The binder covers a largely helical patch on a bacterial toxin, where an exposed phenylalanine lies among acidic side chains, with an arginine at one edge. The binder is a nanobody that meets this surface mainly through CDR2 and CDR3. Nothing here is measured: the structures and all changes in binding are computed.

Target sequence: MKNFEWNEEKNKWLRERRDISFEEIAFYIENGGLLDTYKHPNQDRYHRQSIFVVRTDSYMYIVPYLEEESYYFLKTIIPHSRAKKRYSEGGK

Starting nanobody: QVQLVETGGGLVQPGGSLRLSCTASGFTFSDSAMTWYRQAPGKQRELVAVIFVTRNRTNYTDSVRGRFTISRDNTKNMVYLQMNSLKPEDTAVYYCNVYRRDSWGQGTQVTVSS

In silico complex, binder last:
């Protein structure tokens, strides 16, 4: 797994407004919480962005990112109930 | 420079308790997720517990869940590990760290034996 990078001002905003941080996301990606990856469905608007689908103890999250040569750059963290349904434990 | 000093280890019987402490300096402690790792002889260092900045949320490796509690004191720049119901398998050198940093202290030895 490449290292993770992010904008720290965005990280502070996420802690304050969404009760989540990039450190927590990175932890769960590295510790069994990465459920899926795929390209962003709107490539025209979000060119070259991809998505991590991440499960934590409290939520499932959509995490848009850019892949660079030596790191993933995490763009933001979006709580997402639809991802929870798709990836529910025991679901098909 | 990041400096980490672990204390509180010792010899204890199975079922006993210990409280480890970690004094940290050289970084903005209140903005940092903090961890405890352990390393038994001949084994790789493994994560034991993490405490995040946001709401002091915590997580644990399965083998210690329900027995160990990580906590922090941002006014003292300290991290703690309360270890209850200790088992021989918990015998290791315990290290605290800043999450995703590769800067280690000397650790503190915990030995659980009958």
């Amino acid at each position: 797994m490449k290292n993770f990078e992010w904008n720290e001002e965005k990280n502070k905003w996420l802690r304050e407004r969404r009760d989540i941080s990039f450190e927590e996301i990175a932890f769960y990606i590295e510790n069994g919480g990465l459920l899926d990856t795929y390209k962003h469905p709107n490539q025209d608007r979000y060119h070259r962005q991809s998505i991590f689908v991440v499960r934590t103890d409290s939520y499932m999250y959509i995490v848009p990112y850019l892949e660079e040569e030596s790191y993933y750059f995490l763009k933001t963290i979006i709580p997402h109930s639809r991802a929870k349904k798709r990836y529910s434990e025991g679901g098909k | 420079q990041v400096q980490l000093v672990e204390t509180g280890g010792g010899l204890v019987q199975p079922g006993g308790s210990l409280r480890l402490s970690c004094t940290a300096s050289g970084f903005t402690f209140s903005d940092s997720a903090m961890t405890w790792y352990r390393q038994a002889p001949g084994k790789q260092r493994e994560l034991v517990a993490v405490i995040f900045v946001t709401r002091n949320r915590t997580n644990y490796t399965d083998s210690v869940r329900g027995r160990f509690t990580i906590s922090r004191d941002n006014t003292k720049n300290m991290v703690y590990l309360q270890m209850n119901s200790l088992k021989p398998e918990d015998t290791a050198v315990y290290y605290c760290n800043v999450y995703r940093r590769d800067s280690w202290g000397q650790g503190t030895q915990v030995t659980v034996s009958s």

Residues are numbered sequentially along each chain, not by an antibody scheme. Each step makes a substitution in the baseline, the best design so far, and is compared with it.

## Step 1: V50Y

Val50 in the binder's CDR2 rests against the target's Phe27. Tyrosine here is predicted to be strongly deleterious. No reliable bound arrangement emerges, perhaps because the ring is too large for the space.

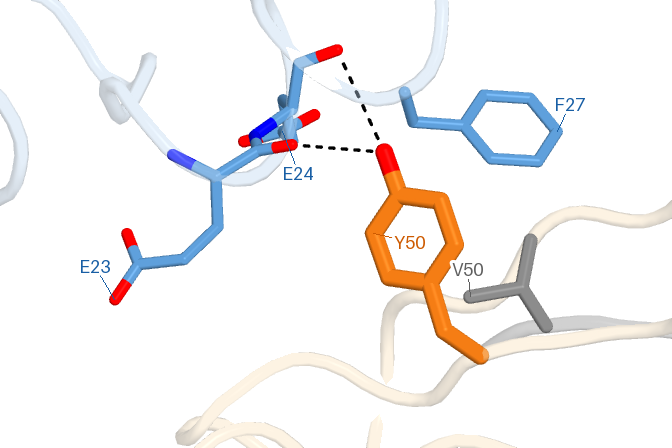
V50Y near the target's Glu23, Glu24 and Phe27, with the old side chain gray, the new one orange and target residues blue. In every panel, a dashed line is a polar contact in that particular model; some don't hold up in repeat predictions, and the text doesn't count them.

## Step 2: R100H

Arg100 in CDR3 touches the target's Phe4 and Ala26 and forms a salt bridge with Glu30. With histidine, predicted binding is weaker. His100 keeps the nonpolar contacts but loses the bridge, probably being too short and mostly uncharged.

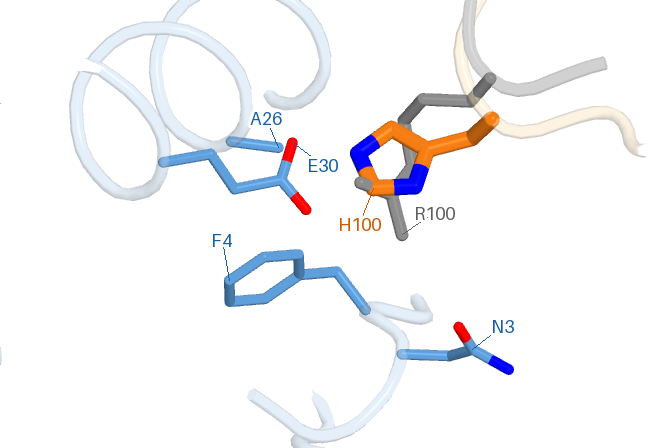
R100H with the target's Phe4, Ala26 and Glu30.

## Step 3: Y99W

CDR3's Tyr99 lies against the target's Glu23 and Phe27 and hydrogen bonds to Glu30 and the Phe27 backbone. The tryptophan variant ranks far lower. Trp99 touches Ala26 and Phe27 without those hydrogen bonds, suggesting that the tyrosine hydroxyl matters.

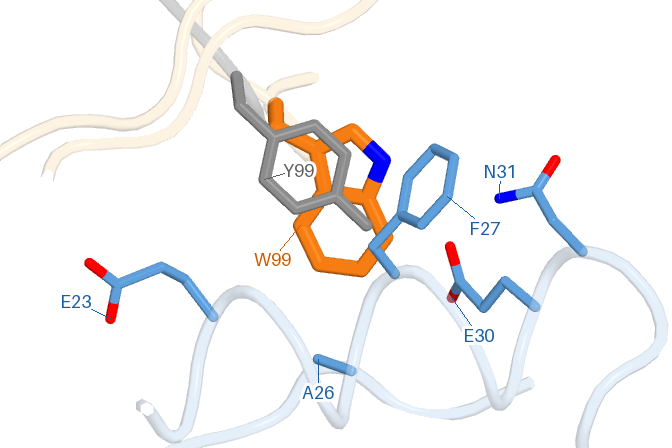
Y99W with the target's Glu23, Ala26, Phe27 and Glu30.

## Step 4: N59K

Asn59 in CDR2 contacts the target's Phe27 and hydrogen bonds to Tyr28. Lysine is predicted to be beneficial, and N59K enters the baseline. Lys59 keeps both interactions, lies along Tyr28 and reaches Asp57 for a salt bridge, a likely source of the gain. Elsewhere, the binder's Asp31 pairs with Arg15, and its Ala33 and Phe52 meet Glu23.

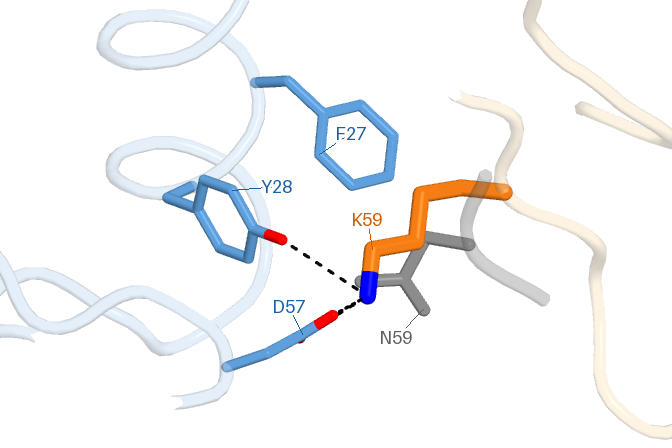
N59K with the target's Phe27, Tyr28 and Asp57.

## Step 5: T54Q

Thr54 in CDR2 touches the target's Asp19 and hydrogen bonds to Glu24. Predicted binding is much weaker with glutamine. Gln54 hydrogen bonds to Asp19 and the Arg15 backbone instead, while the binder's Asp31 loses its bridge to Arg15. The longer side chain may disturb the local fit.

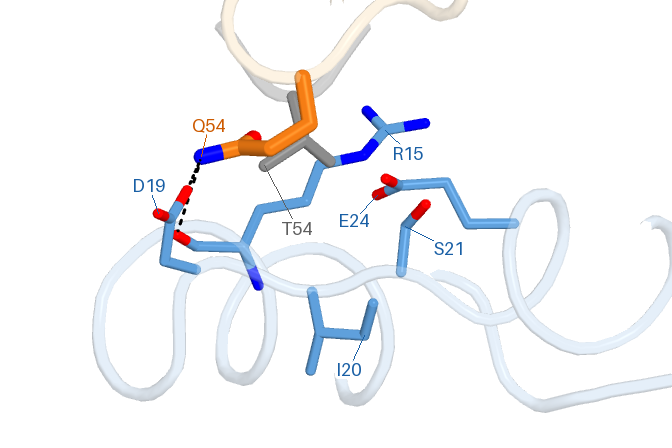
T54Q with the target's Arg15, Asp19 and Glu24.

## Step 6: F52Y

The ring of CDR2's Phe52 sits against the target's Glu23, Glu24 and Phe27. Adding a hydroxyl is predicted to be highly deleterious. The complex cannot be modelled with confidence, which suggests that the site has no room for an extra polar group.

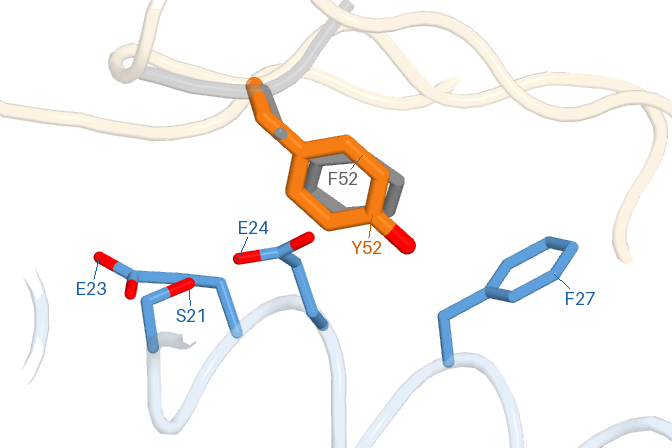
F52Y with the target's Glu23, Glu24 and Phe27.

## Step 7: T54Y

Tyrosine replaces the binder's Thr54, which contacts the target's Asp19 and Glu24. The design ranks far lower. Its placement on the target is uncertain, and the bulk of the ring is a plausible cause.

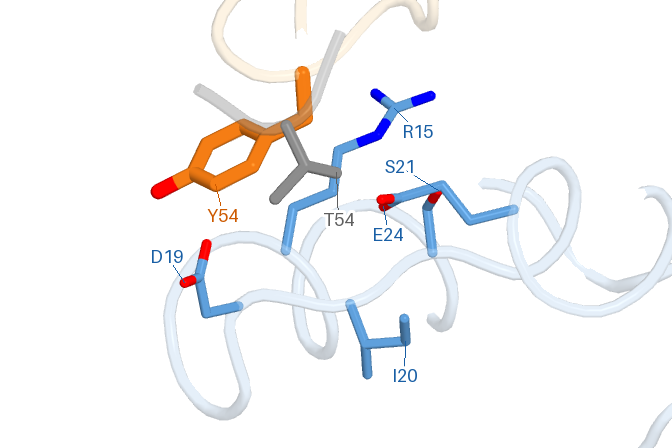
T54Y with the target's Arg15, Asp19, Ile20 and Glu24.

## Step 8: R57L

Arg57 in CDR2 forms salt bridges with the target's Asp19 and Glu24 and hydrogen bonds to the Asp19 backbone. Leucine is predicted to be neutral, so the baseline keeps arginine. Leu57 only leans on Glu24, but the binder's Arg55 takes over the Glu24 bridge and the backbone bond, which may compensate.

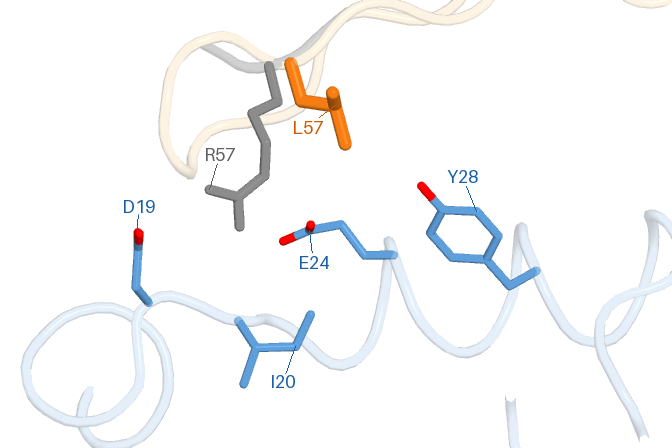
R57L with the target's Asp19 and Glu24.

## Step 9: R55S

CDR2's Arg55 lies against the target's Asp19 and forms a salt bridge with it. Serine makes predicted binding much weaker. Ser55 hydrogen bonds to Asp19, and the binder's Thr54 loses its bond to Glu24. A short, neutral side chain seems a poor replacement for the charge pair.

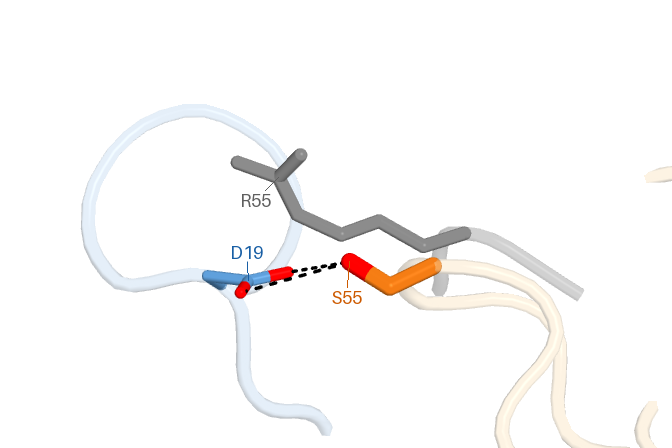
R55S with the target's Asp19.

## Step 10: F52T

Threonine takes the place of the binder's Phe52 ring beside the target's Glu23, Glu24 and Phe27. This variant ranks far below the baseline. No dependable complex is obtained, possibly because a small polar residue leaves the middle of the interface unfilled.

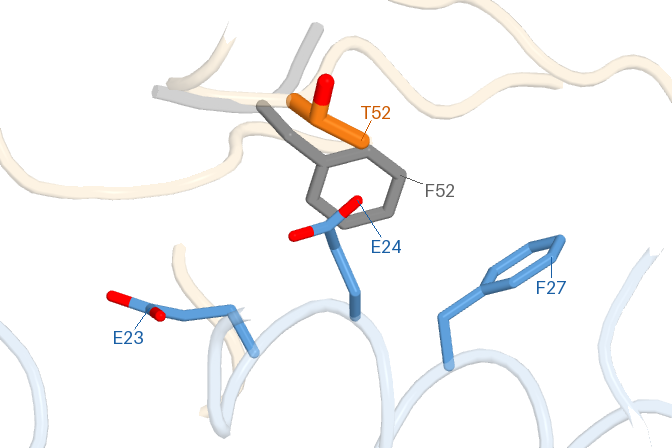
F52T with the target's Glu23, Glu24 and Phe27.

## Step 11: T54I

The binder's Thr54, touching the target's Asp19 and bonded to Glu24, becomes isoleucine. The substitution is predicted to be strongly deleterious. Ile54 contacts Arg15, Asp19 and Ile20 but cannot bond to Glu24, and the binder's Arg55 no longer lies against Asp19. The extra length may crowd this neighbor.

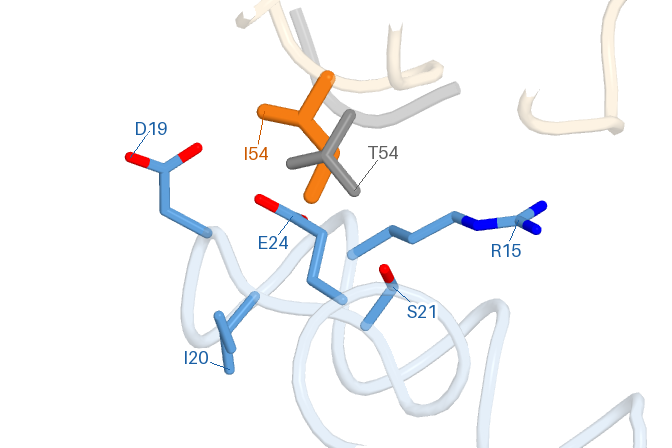
T54I with the target's Arg15, Asp19, Ile20 and Glu24.

## Step 12: V50L

Leucine replaces the binder's Val50 against the target's Phe27. Predicted binding is about the same, and valine stays. Leu50 still touches Phe27, though the binder's Tyr99 loses its hydrogen bonds. A modestly larger aliphatic residue appears to be tolerated.

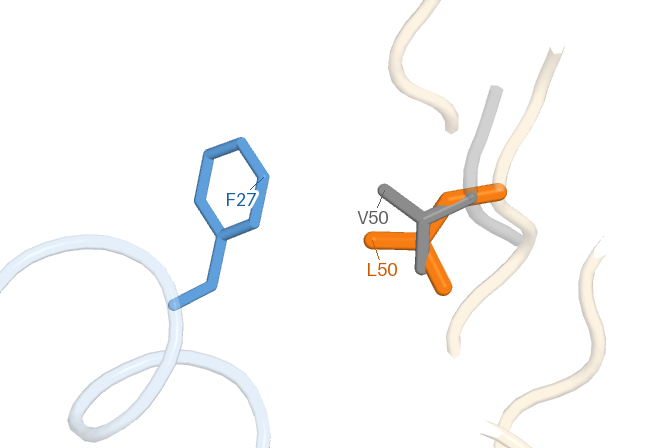
V50L with the target's Phe27.

## Step 13: R55Y

The binder's Arg55, the salt-bridge partner of the target's Asp19, becomes tyrosine. The result ranks much lower. Tyr55 touches Asp19 without a charge pair, and the binder's Arg100 loses its bridge to Glu30. Together with serine, this points to a need for positive charge at position 55.

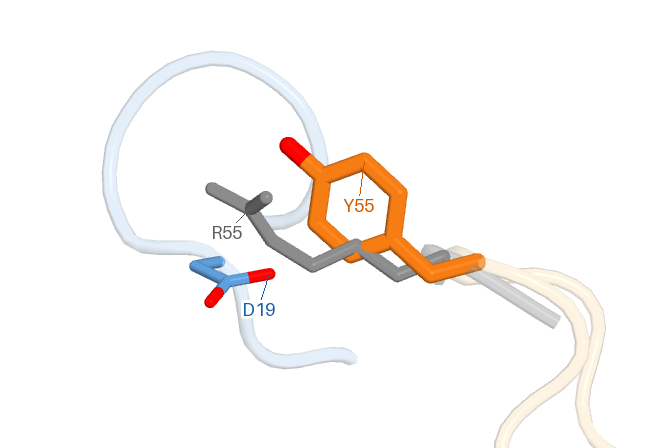
R55Y with the target's Asp19.

## Step 14: R100F

Phenylalanine replaces the binder's Arg100, which contacts the target's Phe4 and Ala26 and pairs with Glu30. The substitution is predicted to be deleterious. Phe100 meets Trp6, Glu23 and Ala26, but the bridge is gone, as are the hydrogen bonds of the binder's Tyr99. Nonpolar contact apparently does not repay these losses.

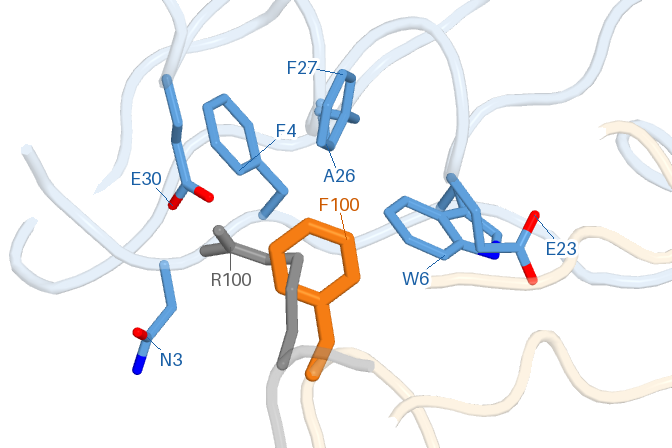
R100F with the target's Trp6, Glu23, Ala26 and Glu30.

## Step 15: T54V

Valine swaps a methyl for the hydroxyl of the binder's Thr54, which contacts the target's Asp19 and hydrogen bonds to Glu24. Predicted binding is stronger, and T54V joins N59K in the baseline. Val54 touches Arg15, Asp19 and Ile20, while the binder's Lys59 loses its hydrogen bond to Tyr28.

The bond to Glu24 is therefore dispensable. Isoleucine reaches the same target residues yet fares far worse, so the partners alone do not explain the gain. Valine probably adds nonpolar contact while keeping threonine's size.

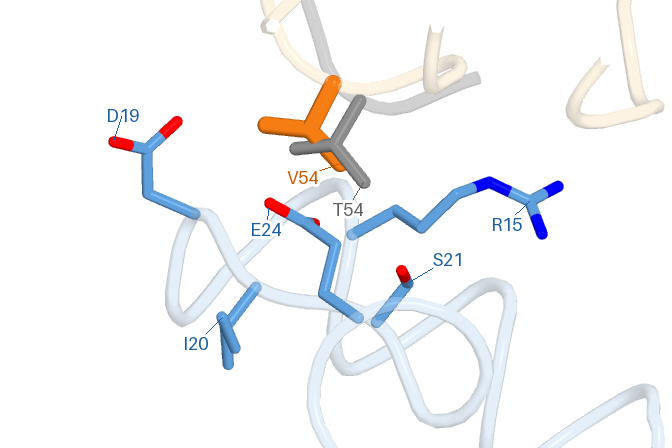
T54V with the target's Arg15, Asp19, Ile20 and Glu24.

## Step 16: D31H

Asp31 in CDR1 forms a salt bridge with the target's Arg15. With histidine, the design ranks lower. His31 only grazes Arg15 and Glu23, and the missing negative charge is the likely reason.

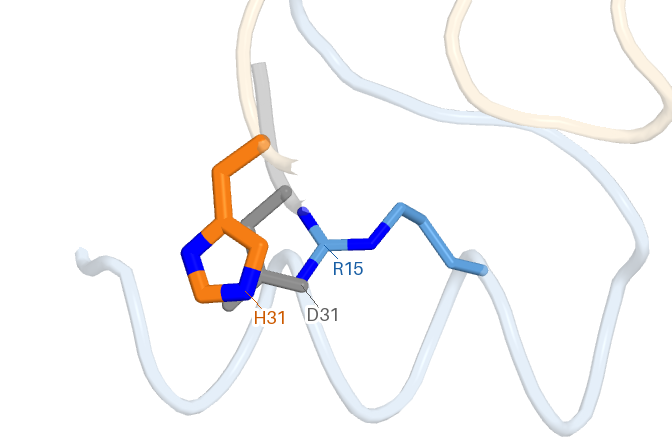
D31H with the target's Arg15.

## Step 17: Y99W

Tryptophan is tried again, now alongside Val54 and Lys59. The binder's Tyr99 still contacts the target's Glu23 and Phe27 and hydrogen bonds to Glu30 and the Phe27 backbone. Predicted binding is far weaker. Trp99 keeps the nonpolar contacts but again lacks the hydrogen bonds. Because leucine at position 50 loses those bonds without penalty, the larger ring may also be to blame.

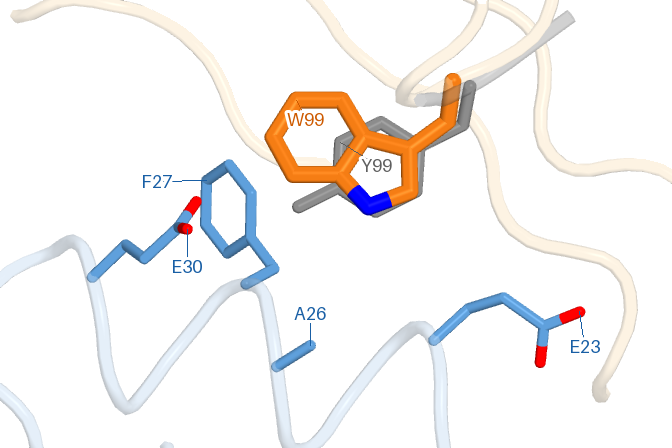
Y99W with the target's Glu23, Phe27 and Glu30.

## Step 18: K59A

The binder's Lys59 runs along the target's Phe27 and Tyr28 and pairs with Asp57. Shortening it to alanine is predicted to be deleterious. Ala59 reaches only Phe27, supporting the idea that lysine contributes through its length and charge.

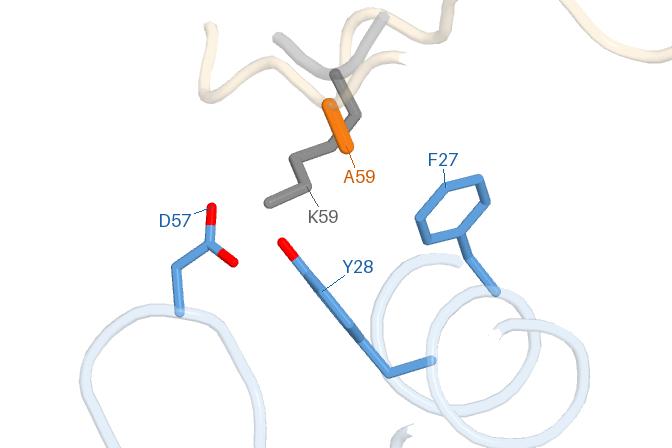
K59A with the target's Phe27, Tyr28 and Asp57.

## The resulting design

The best design carries T54V and N59K. It ranks far higher than the starting nanobody, and its interface is modelled with confidence.

Final sequence: QVQLVETGGGLVQPGGSLRLSCTASGFTFSDSAMTWYRQAPGKQRELVAVIFVVRNRTKYTDSVRGRFTISRDNTKNMVYLQMNSLKPEDTAVYYCNVYRRDSWGQGTQVTVSS

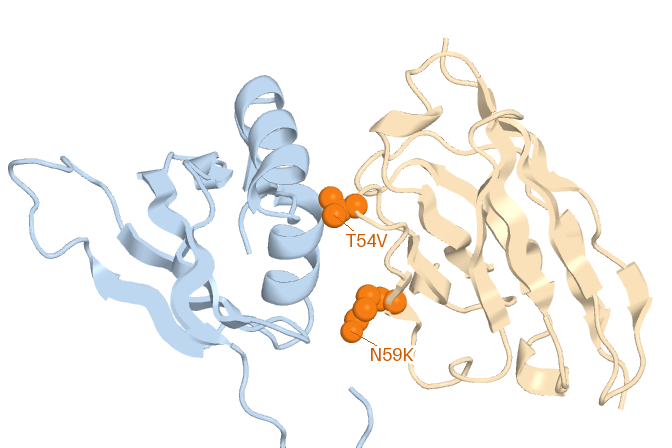
The final complex, with the target pale blue, the binder pale orange and the side chains changed by T54V and N59K as orange spheres.

## What this target wants

The predictions favor a closely fitted cover over the target's Phe27. On the binder, this means valine or leucine at position 50, phenylalanine at 52 and tyrosine at 99, where it can also bond to Glu30. Position 54 does best with compact, nonpolar valine against the target's Arg15, Asp19 and Ile20.

Around this core, the predictions favor complementary charges: the binder's Arg55 with the target's Asp19, Lys59 with Asp57, Arg100 with Glu30, and Asp31 with Arg15. The binder's Arg57 is more forgiving, apparently because Arg55 can stand in for it.

The changes predicted to be worth avoiding are tyrosine at position 50, tyrosine or threonine at 52, side chains larger than valine at 54, tryptophan at 99, and loss of the charge at 31, 55, 59 or 100.